Editing a nanobody against a bacterial MarR family regulator

The target is a bacterial MarR family transcriptional regulator, or possibly one domain of it: MTTKRSLDIQVKRIYDSPAPDDGSRVLIDRLWPRGVSKERAGLDAWEKELAPSDELRRWYGHDPDHYDEFAARYRQELAEPARAAELDRLRALARAGRLTLLTATKDLPHGHVRVLTDVLTSS

The starting binder is a nanobody of 116 residues: EVQLVESGGGLVQPGRSLTLSCAASGFLSDILFAGWYRQAPGKQRELVAAINRHGTNYADSVKGRFTISRDNAKNSIYLQMNSLRPEDTALYYCAAFDPSSPPIYWGQGTQVTVSS

Computed backbone of the complex, before any changes:
Amino acid sequence: MTTKRSLDIQVKRIYDSPAPDDGSRVLIDRLWPRGVSKERAGLDAWEKELAPSDELRRWYGHDPDHYDEFAARYRQELAEPARAAELDRLRALARAGRLTLLTATKDLPHGHVRVLTDVLTSS
Amino acid sequence: EVQLVESGGGLVQPGRSLTLSCAASGFLSDILFAGWYRQAPGKQRELVAAINRHGTNYADSVKGRFTISRDNAKNSIYLQMNSLRPEDTALYYCAAFDPSSPPIYWGQGTQVTVSS
Repeated sequence: MTTKRSLDIQVKRIYDSPAPDDGSRVLIDRLWPRGVSKERAGLDAWEKELAPSDELRRWYGHDPDHYDEFAARYRQELAEPARAAELDRLRALARAGRLTLLTATKDLPHGHVRVLTDVLTSS
Repeated sequence: EVQLVESGGGLVQPGRSLTLSCAASGFLSDILFAGWYRQAPGKQRELVAAINRHGTNYADSVKGRFTISRDNAKNSIYLQMNSLRPEDTALYYCAAFDPSSPPIYWGQGTQVTVSS
């Protein structure tokens, strides 16, 4: 019997200090976070096209009452063929070691990166 | 545009060694990911070894036997395969990408057959 291996993905705020075991560090925000230099961020990549569209982000406004609809609409955005190559790259990084997804968002359980993690692992 | 060309495959007896090479006919300056995959008949393609700026990673089945390395001056990625076993028989592919949003680049593959 073969045990299915899960991807090694963690989520952190970009303001947390980089750790040696973060592996590949990828920012998933459409806009660059205020107060963070490129040097301090220590990014391997910035995948801004995988962040929610500006329209969806503005509609959501971090209103918890809208989270379920936000998550559903964001999953639809991630399912577009134009996102397939970027998702495949992240999956490759996660299979090769830890992938750390970074965001400036404070509410990680109700943020877009939680949705993205579910999409990466559900293929 | 980057093209990857694998070489070094062949038929070898169990216990012997092979070195696979992957030459890039483009630029691999700031590699975010480079790796070797393999696909045996009737099986899914699997990652065998990966290298990036944070280190290397290996499938459990090849740890201690295979070593991935990169030579930026030669624009090449290598897989040293020691103590080869029949279950290592597969088509071996090189893959790579960098941070600037190109697709994953794949080679056409090189066959490794380990048989008496």

The site centres on a helical stretch of the target from Ala85 to Ala96, with Gly23, Ser24 and Asp44 nearby. The binder meets the helix with Phe33 from its CDR1 loop and Phe97 from CDR3, while Arg53 and His54 from CDR2 engage target Asp44. Numbering is sequential along each chain and follows no antibody scheme. All structures and outcomes here are computed predictions, untested by experiment. Each variant is made from the running best, which at first is the starting design.

We begin with Phe97→Arg in CDR3, which, per the model, probably lowers affinity for the target by a large margin. The phenyl ring lies against target Arg89, Ala92 and Leu93, whereas the arginine variant cannot be placed reliably on the target. A positive charge plausibly suits neither the nonpolar patch nor the target arginine beside it. The edit is dropped.

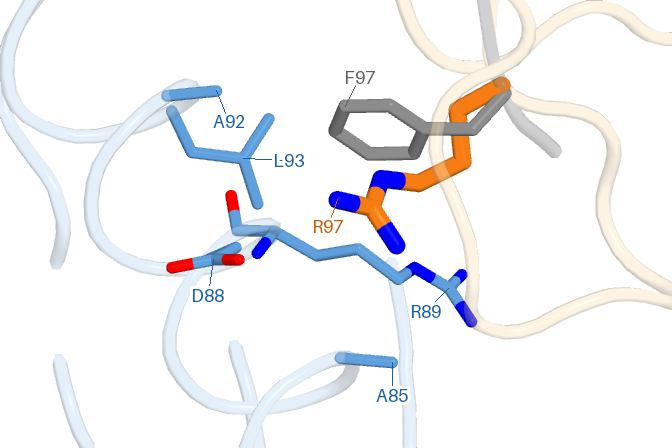
Phe97→Arg laid onto the earlier pose, with the old side chain gray, the new one orange, and target residues including Arg89, Ala92 and Leu93 blue. The close-ups each come from a single predicted structure, whose polar contacts are dashed; the text goes by what most predictions agree on, which may be fewer bonds.

The Phe97→Tyr substitution greatly reduces predicted affinity. Tyrosine keeps the ring and adds only a hydroxyl, yet the model no longer settles on a bound arrangement. Burying a hydroxyl takes both room and a hydrogen-bond partner, and the patch around target Ala92 and Leu93 may lack either. Phe97 stays.

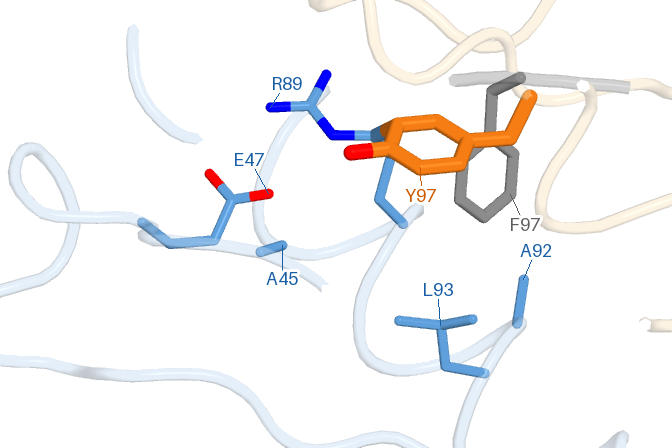
Phe97→Tyr, shown with target Ala45, Glu47, Arg89, Ala92 and Leu93.

Swapped into the running best, the Gly55→Ser change in CDR2 boosts predicted binding. Glycine has no lasting contact with the target, while serine hydrogen-bonds to the backbone of target Ala96. Binder Asn52 also comes to rest on that alanine, and binder Asn57 bonds to the backbone of target Arg95. These gains seem to outweigh two costs: binder Pro102 loses its backbone bond to target Arg89, and binder Lys63 approaches the similarly charged target Arg5. This variant becomes the running best.

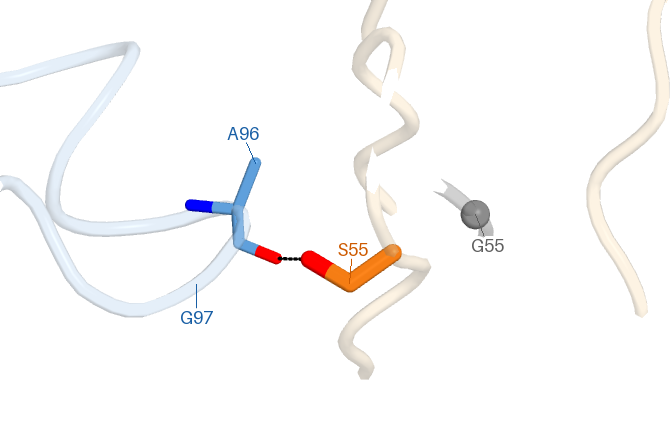
Gly55→Ser beside target Ala96 and Gly97.

His54→Asn, also in CDR2, leaves the modelled hold on the target far looser than that of the running best. Histidine fits against target Gly23, Ser24 and Asp44, and hydrogen-bonds to both Asp44 and the Gly23 backbone. Asparagine sustains none of this. It can form hydrogen bonds too, so the likely difference is the reach and flat surface of the imidazole ring. His54 is retained.

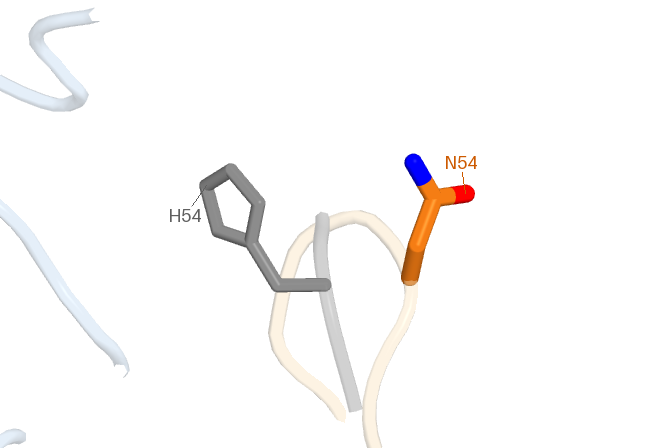
His54→Asn, with the old binder laid onto the new pose and no target residue near enough to draw.

The binder is next altered by Ser55→Trp, and its predicted grip is thereby greatly loosened. The indole lies against target Gly23 and Ala96, but the serine's hydrogen bond is gone. Binder His54 loses its bond to the target Gly23 backbone, and binder Asn52 leaves target Ala96. New hydrogen bonds from binder Asn57 and Pro102 do not compensate. A bulky residue can apparently add contact of its own while unsettling its neighbours, and this one is not kept.

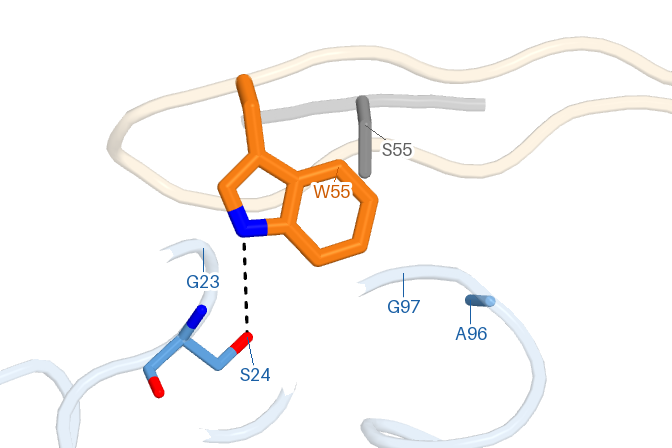
Ser55→Trp with target Gly23, Ser24, Ala96 and Gly97.

Per the model, Phe97→Trp probably lowers affinity sharply. The phenylalanine's fit against the target helix gives way to a complex too uncertain to read contacts from. Tryptophan is aromatic and largely nonpolar, so the result suggests that size and shape matter here as well as polarity. The running best is unchanged.

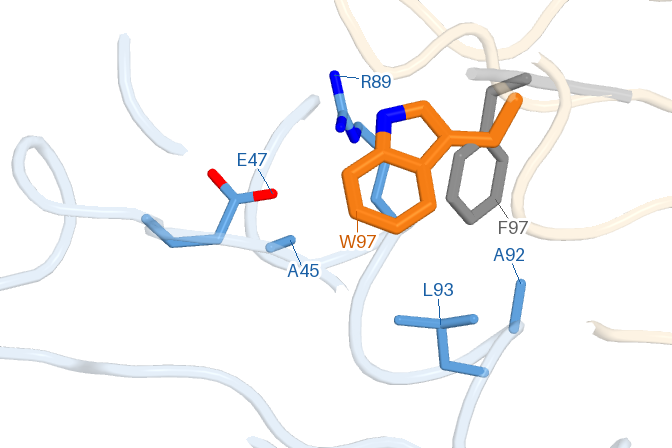
Phe97→Trp laid onto the earlier pose, among target residues including Arg89, Ala92 and Leu93.

The Ser55→Arg substitution reduces computed affinity. Arginine only grazes target Ala96 and Gly97, in place of the serine's bond to the target backbone. Binder Asn52 loses its contact with target Ala96, and binder Asp60 its salt bridge to target Arg5. Binder Arg53 gains a bond to the target Asp44 backbone and binder Lys63 moves clear of Arg5, but that seems too little in return. Serine stays.

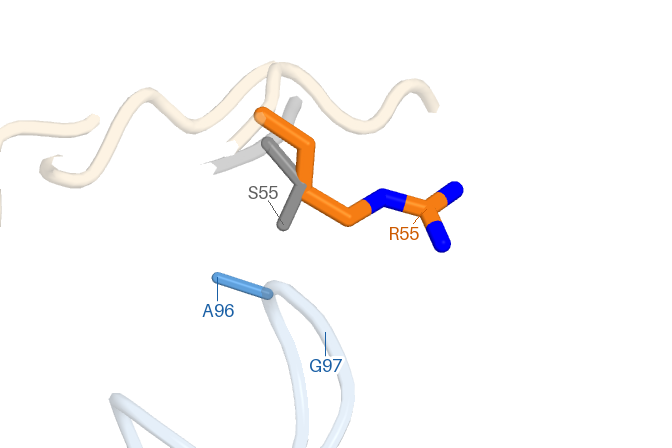
Ser55→Arg beside target Ala96 and Gly97.

Introduced into the running best, Ala59→Glu in CDR2 boosts predicted binding. Neither residue touches the target consistently, so the contacts do not explain the gain. Longer-range attraction between the glutamate and target Arg5 is possible, but that is a conjecture. Glu59 is carried forward with Ser55.

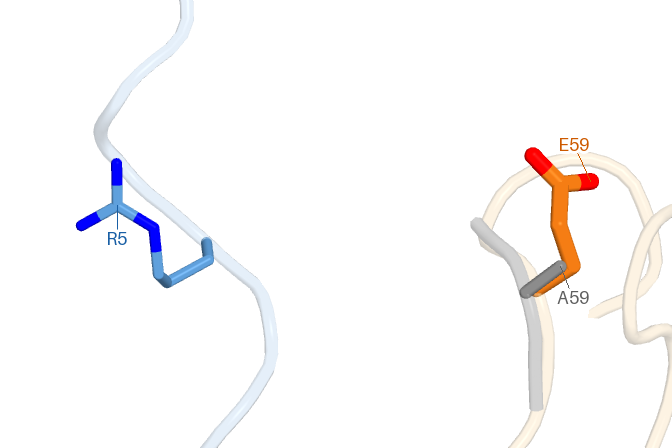
Ala59→Glu, shown with target Arg5.

Ser55→Arg, now made alongside Glu59, leaves the predicted hold far looser than that of the running best. The serine's bond to target Ala96 is again exchanged for a glancing touch. Binder Asn52 loses both its packing against that alanine and a hydrogen bond to target Ser24, which suggests that serine helps to seat the surrounding loop. The edit is discarded.

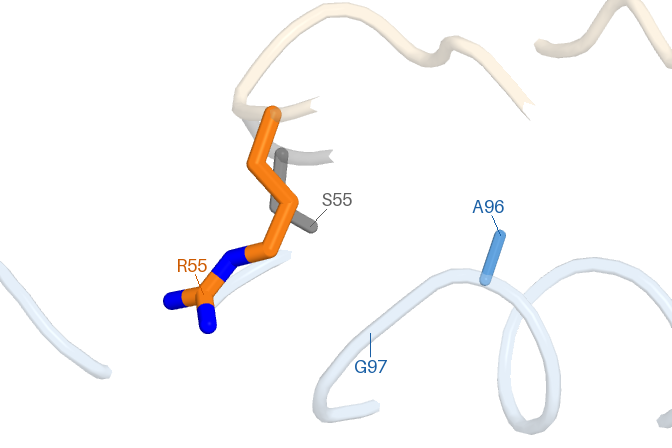
Ser55→Arg in the Glu59 design, with target Ala96 and Gly97.

The binder carrying Ser55 and Glu59 is altered by Phe97→Tyr, and its modelled grip is much weakened. This time the contacts can be read: tyrosine still meets target Arg89, but no longer Ala92 or Leu93. Binder Phe33 also comes off target Ala96, and binder Ser101 loses a backbone bond to Arg89. The hydroxyl appears to keep the ring from settling on the nonpolar patch, so Phe97 remains.

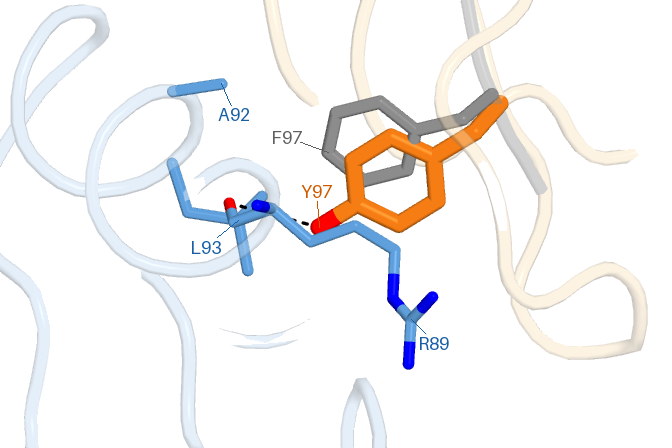
Phe97→Tyr with target Arg89, Ala92 and Leu93.

According to the model, Pro103→Met in CDR3 probably boosts affinity for the target. Proline just brushes target Ala85, and methionine brushes both Ala85 and Arg89. So small a change in contact hardly explains the result, though replacing a rigid proline may let the loop sit more comfortably against the helix. Met103 joins the running best.

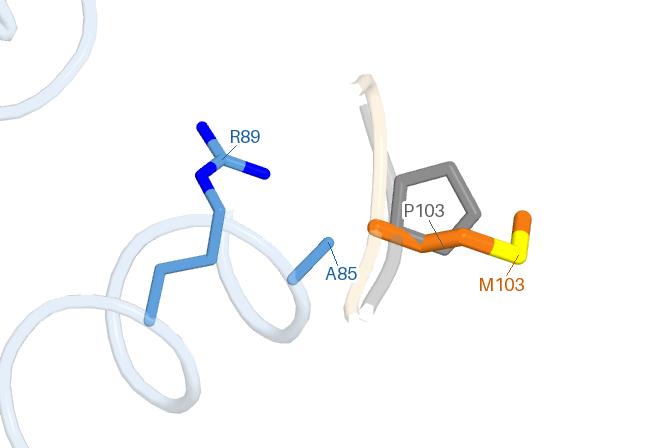
Pro103→Met near target Ala85 and Arg89.

The Phe97→Glu substitution severely reduces expected affinity. The ring's packing against target Arg89, Ala92 and Leu93 is given up, and no dependable bound structure emerges. Glutamate could in principle pair with the arginine, but taking a carboxylate out of water and setting it against alanine and leucine probably costs more than that would repay. The edit is dropped.

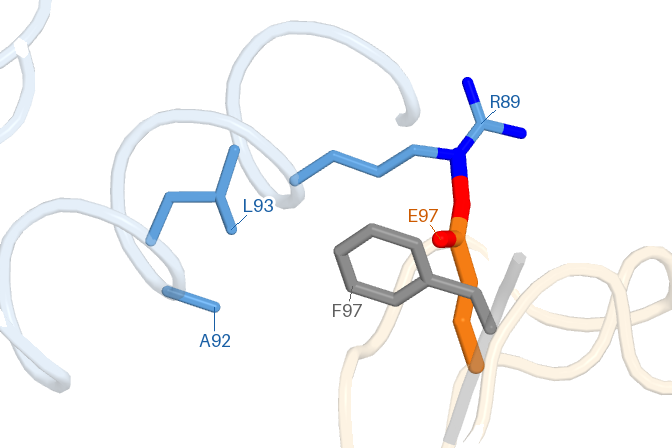
Phe97→Glu with target Arg89, Ala92 and Leu93.

Swapped into the running best, the Asn52→Ile change in CDR2 impairs predicted binding. Asparagine hydrogen-bonds to target Ser24 and the Leu93 backbone while resting on Ala96. Isoleucine lies against Leu93 and Ala96, but its side chain cannot make those bonds. Binder Phe33 and Ala50 also lose touch with target Ala96, and binder His54 loses its bond to target Gly23, although binder Leu47 and Arg53 gain contacts. Nonpolar packing seems a poor substitute for well-placed polar bonds, and Asn52 stays.

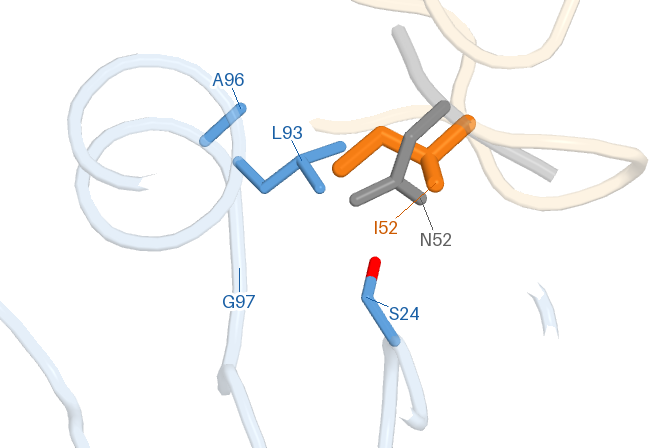
Asn52→Ile among target Ser24, Leu93, Ala96 and Gly97.

Phe97→Tyr, with Met103 now present, leaves the computed hold far looser than that of the running best. Where phenylalanine sits on the target helix, the tyrosine variant has no trustworthy placement. The nearby change in CDR3 does not appear to make the hydroxyl any easier to accommodate, and the edit is set aside.

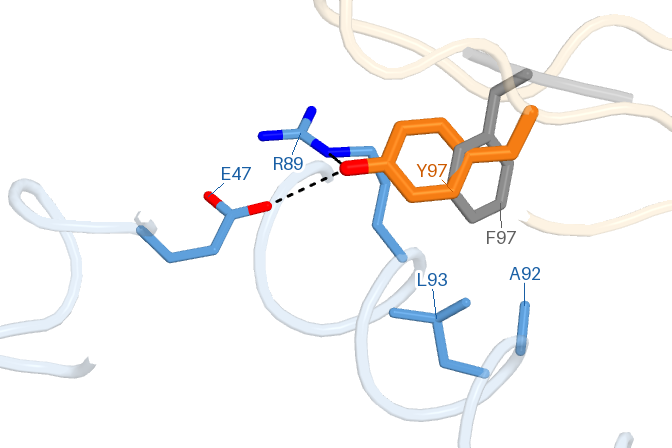
Phe97→Tyr in the Met103 design, with target Glu47, Arg89, Ala92 and Leu93.

The binder is altered by Phe33→Ile in CDR1. Its predicted grip is thereby greatly loosened. In the running best this ring spans target Ala92, Leu93 and Ala96, and without it the model is unsure how the proteins meet. Alanines offer a shallow surface, which a broad ring probably covers better than a shorter, branched side chain, even a hydrophobic one. Phe33 is kept.

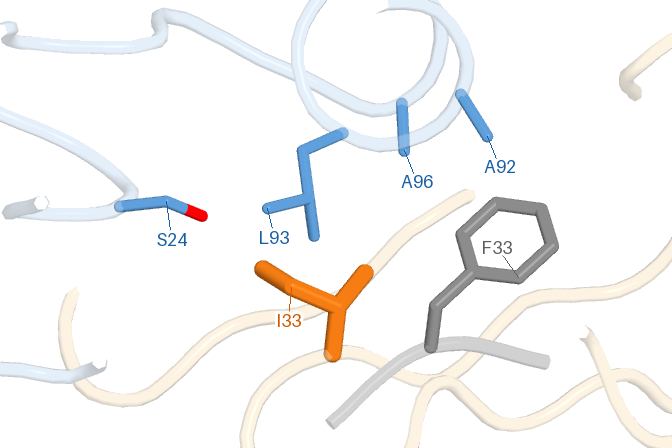
Phe33→Ile with target Ser24, Ala92, Leu93 and Ala96.

Per the model, Pro102→Glu in CDR3 probably lowers affinity a great deal. In the running best, the proline's backbone once more hydrogen-bonds to target Arg89, while the glutamate variant yields no reliable complex. Glutamate has the same backbone carbonyl, so the loss may lie in the loop shape that proline enforces. The edit is not carried forward.

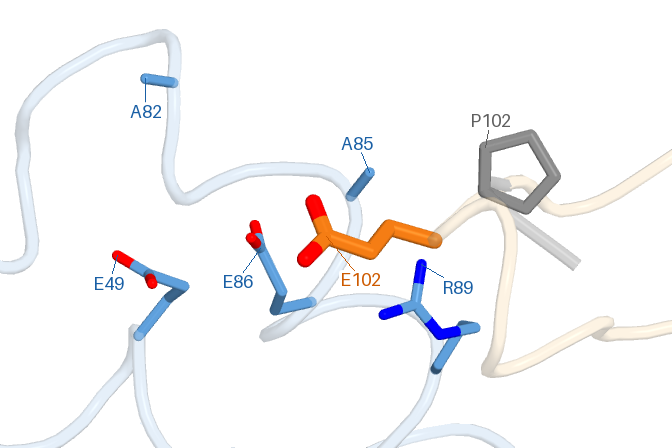
Pro102→Glu laid onto the earlier pose, with target Glu49, Ala82, Ala85, Glu86 and Arg89.

The Leu32→Val substitution in CDR1 reduces predicted affinity. Leucine leans on target Asp44, whereas valine touches target Leu93 instead, and binder Asn52 loses its bond to the backbone of that residue. The shorter side chain seems unable to reach Asp44 and may shift the neighbouring loop. Leu32 stays.

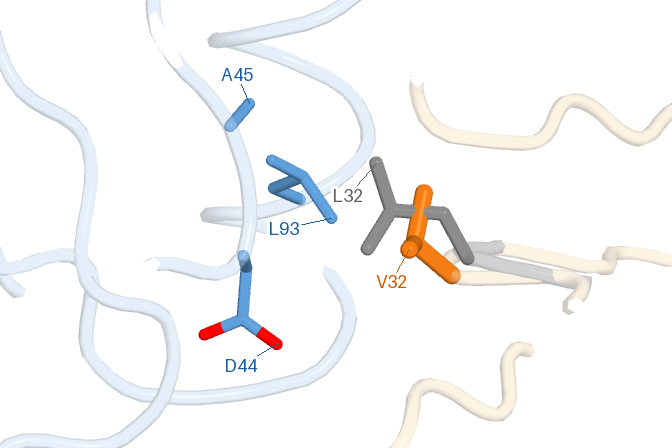
Leu32→Val with target Asp44, Ala45 and Leu93.

The best design overall carries Gly55→Ser, Ala59→Glu and Pro103→Met, and is predicted to bind far better than the start, with a confidently modelled interface: EVQLVESGGGLVQPGRSLTLSCAASGFLSDILFAGWYRQAPGKQRELVAAINRHSTNYEDSVKGRFTISRDNAKNSIYLQMNSLRPEDTALYYCAAFDPSSPMIYWGQGTQVTVSS

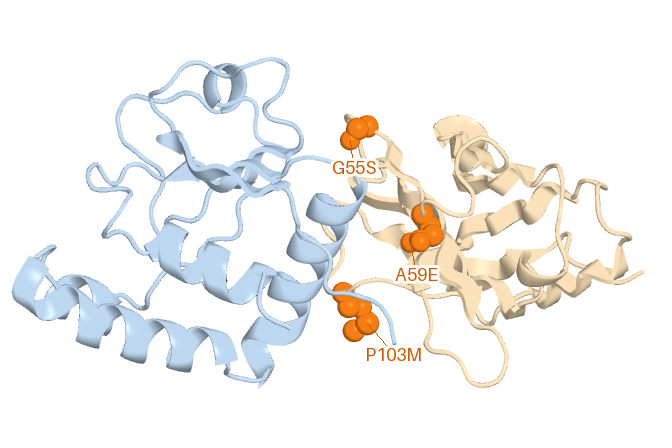
The final complex, with the target pale blue, the binder pale orange, and the side chains of binder Ser55, Glu59 and Met103 as orange spheres.

Against this target, the predictions favor a binder that covers the nonpolar patch of target Ala92, Leu93 and Ala96 with phenylalanines at binder positions 33 and 97. Position 97 appears especially exacting, since a charge of either sign, an added hydroxyl and a larger ring all fare far worse. At position 33, isoleucine is no replacement for the ring, and at position 32 leucine is favored over the shorter valine.

Beside that patch, the predictions favor closely fitted polar residues in CDR2, often bonded to the target's backbone. Binder Asn52 reaches target Ser24 and Leu93, binder His54 reaches target Gly23 and Asp44, and a small serine at binder position 55 reaches target Ala96. Binder Arg53 pairs with target Asp44 and binder Asn57 bonds to target Arg95, although no variant tests either. The changes to avoid are bulk at 55, isoleucine in place of the amide at 52, and asparagine in place of the ring at 54.

At the edges of the interface, the predictions favor keeping binder Pro102, whose backbone meets target Arg89, and placing glutamate at 59 and methionine at 103, for reasons the contacts leave open. Every predicted gain comes at a position that previously made little or no contact, so the favored approach is to preserve the aromatic core and its neighbouring hydrogen bonds and to look for improvements around them.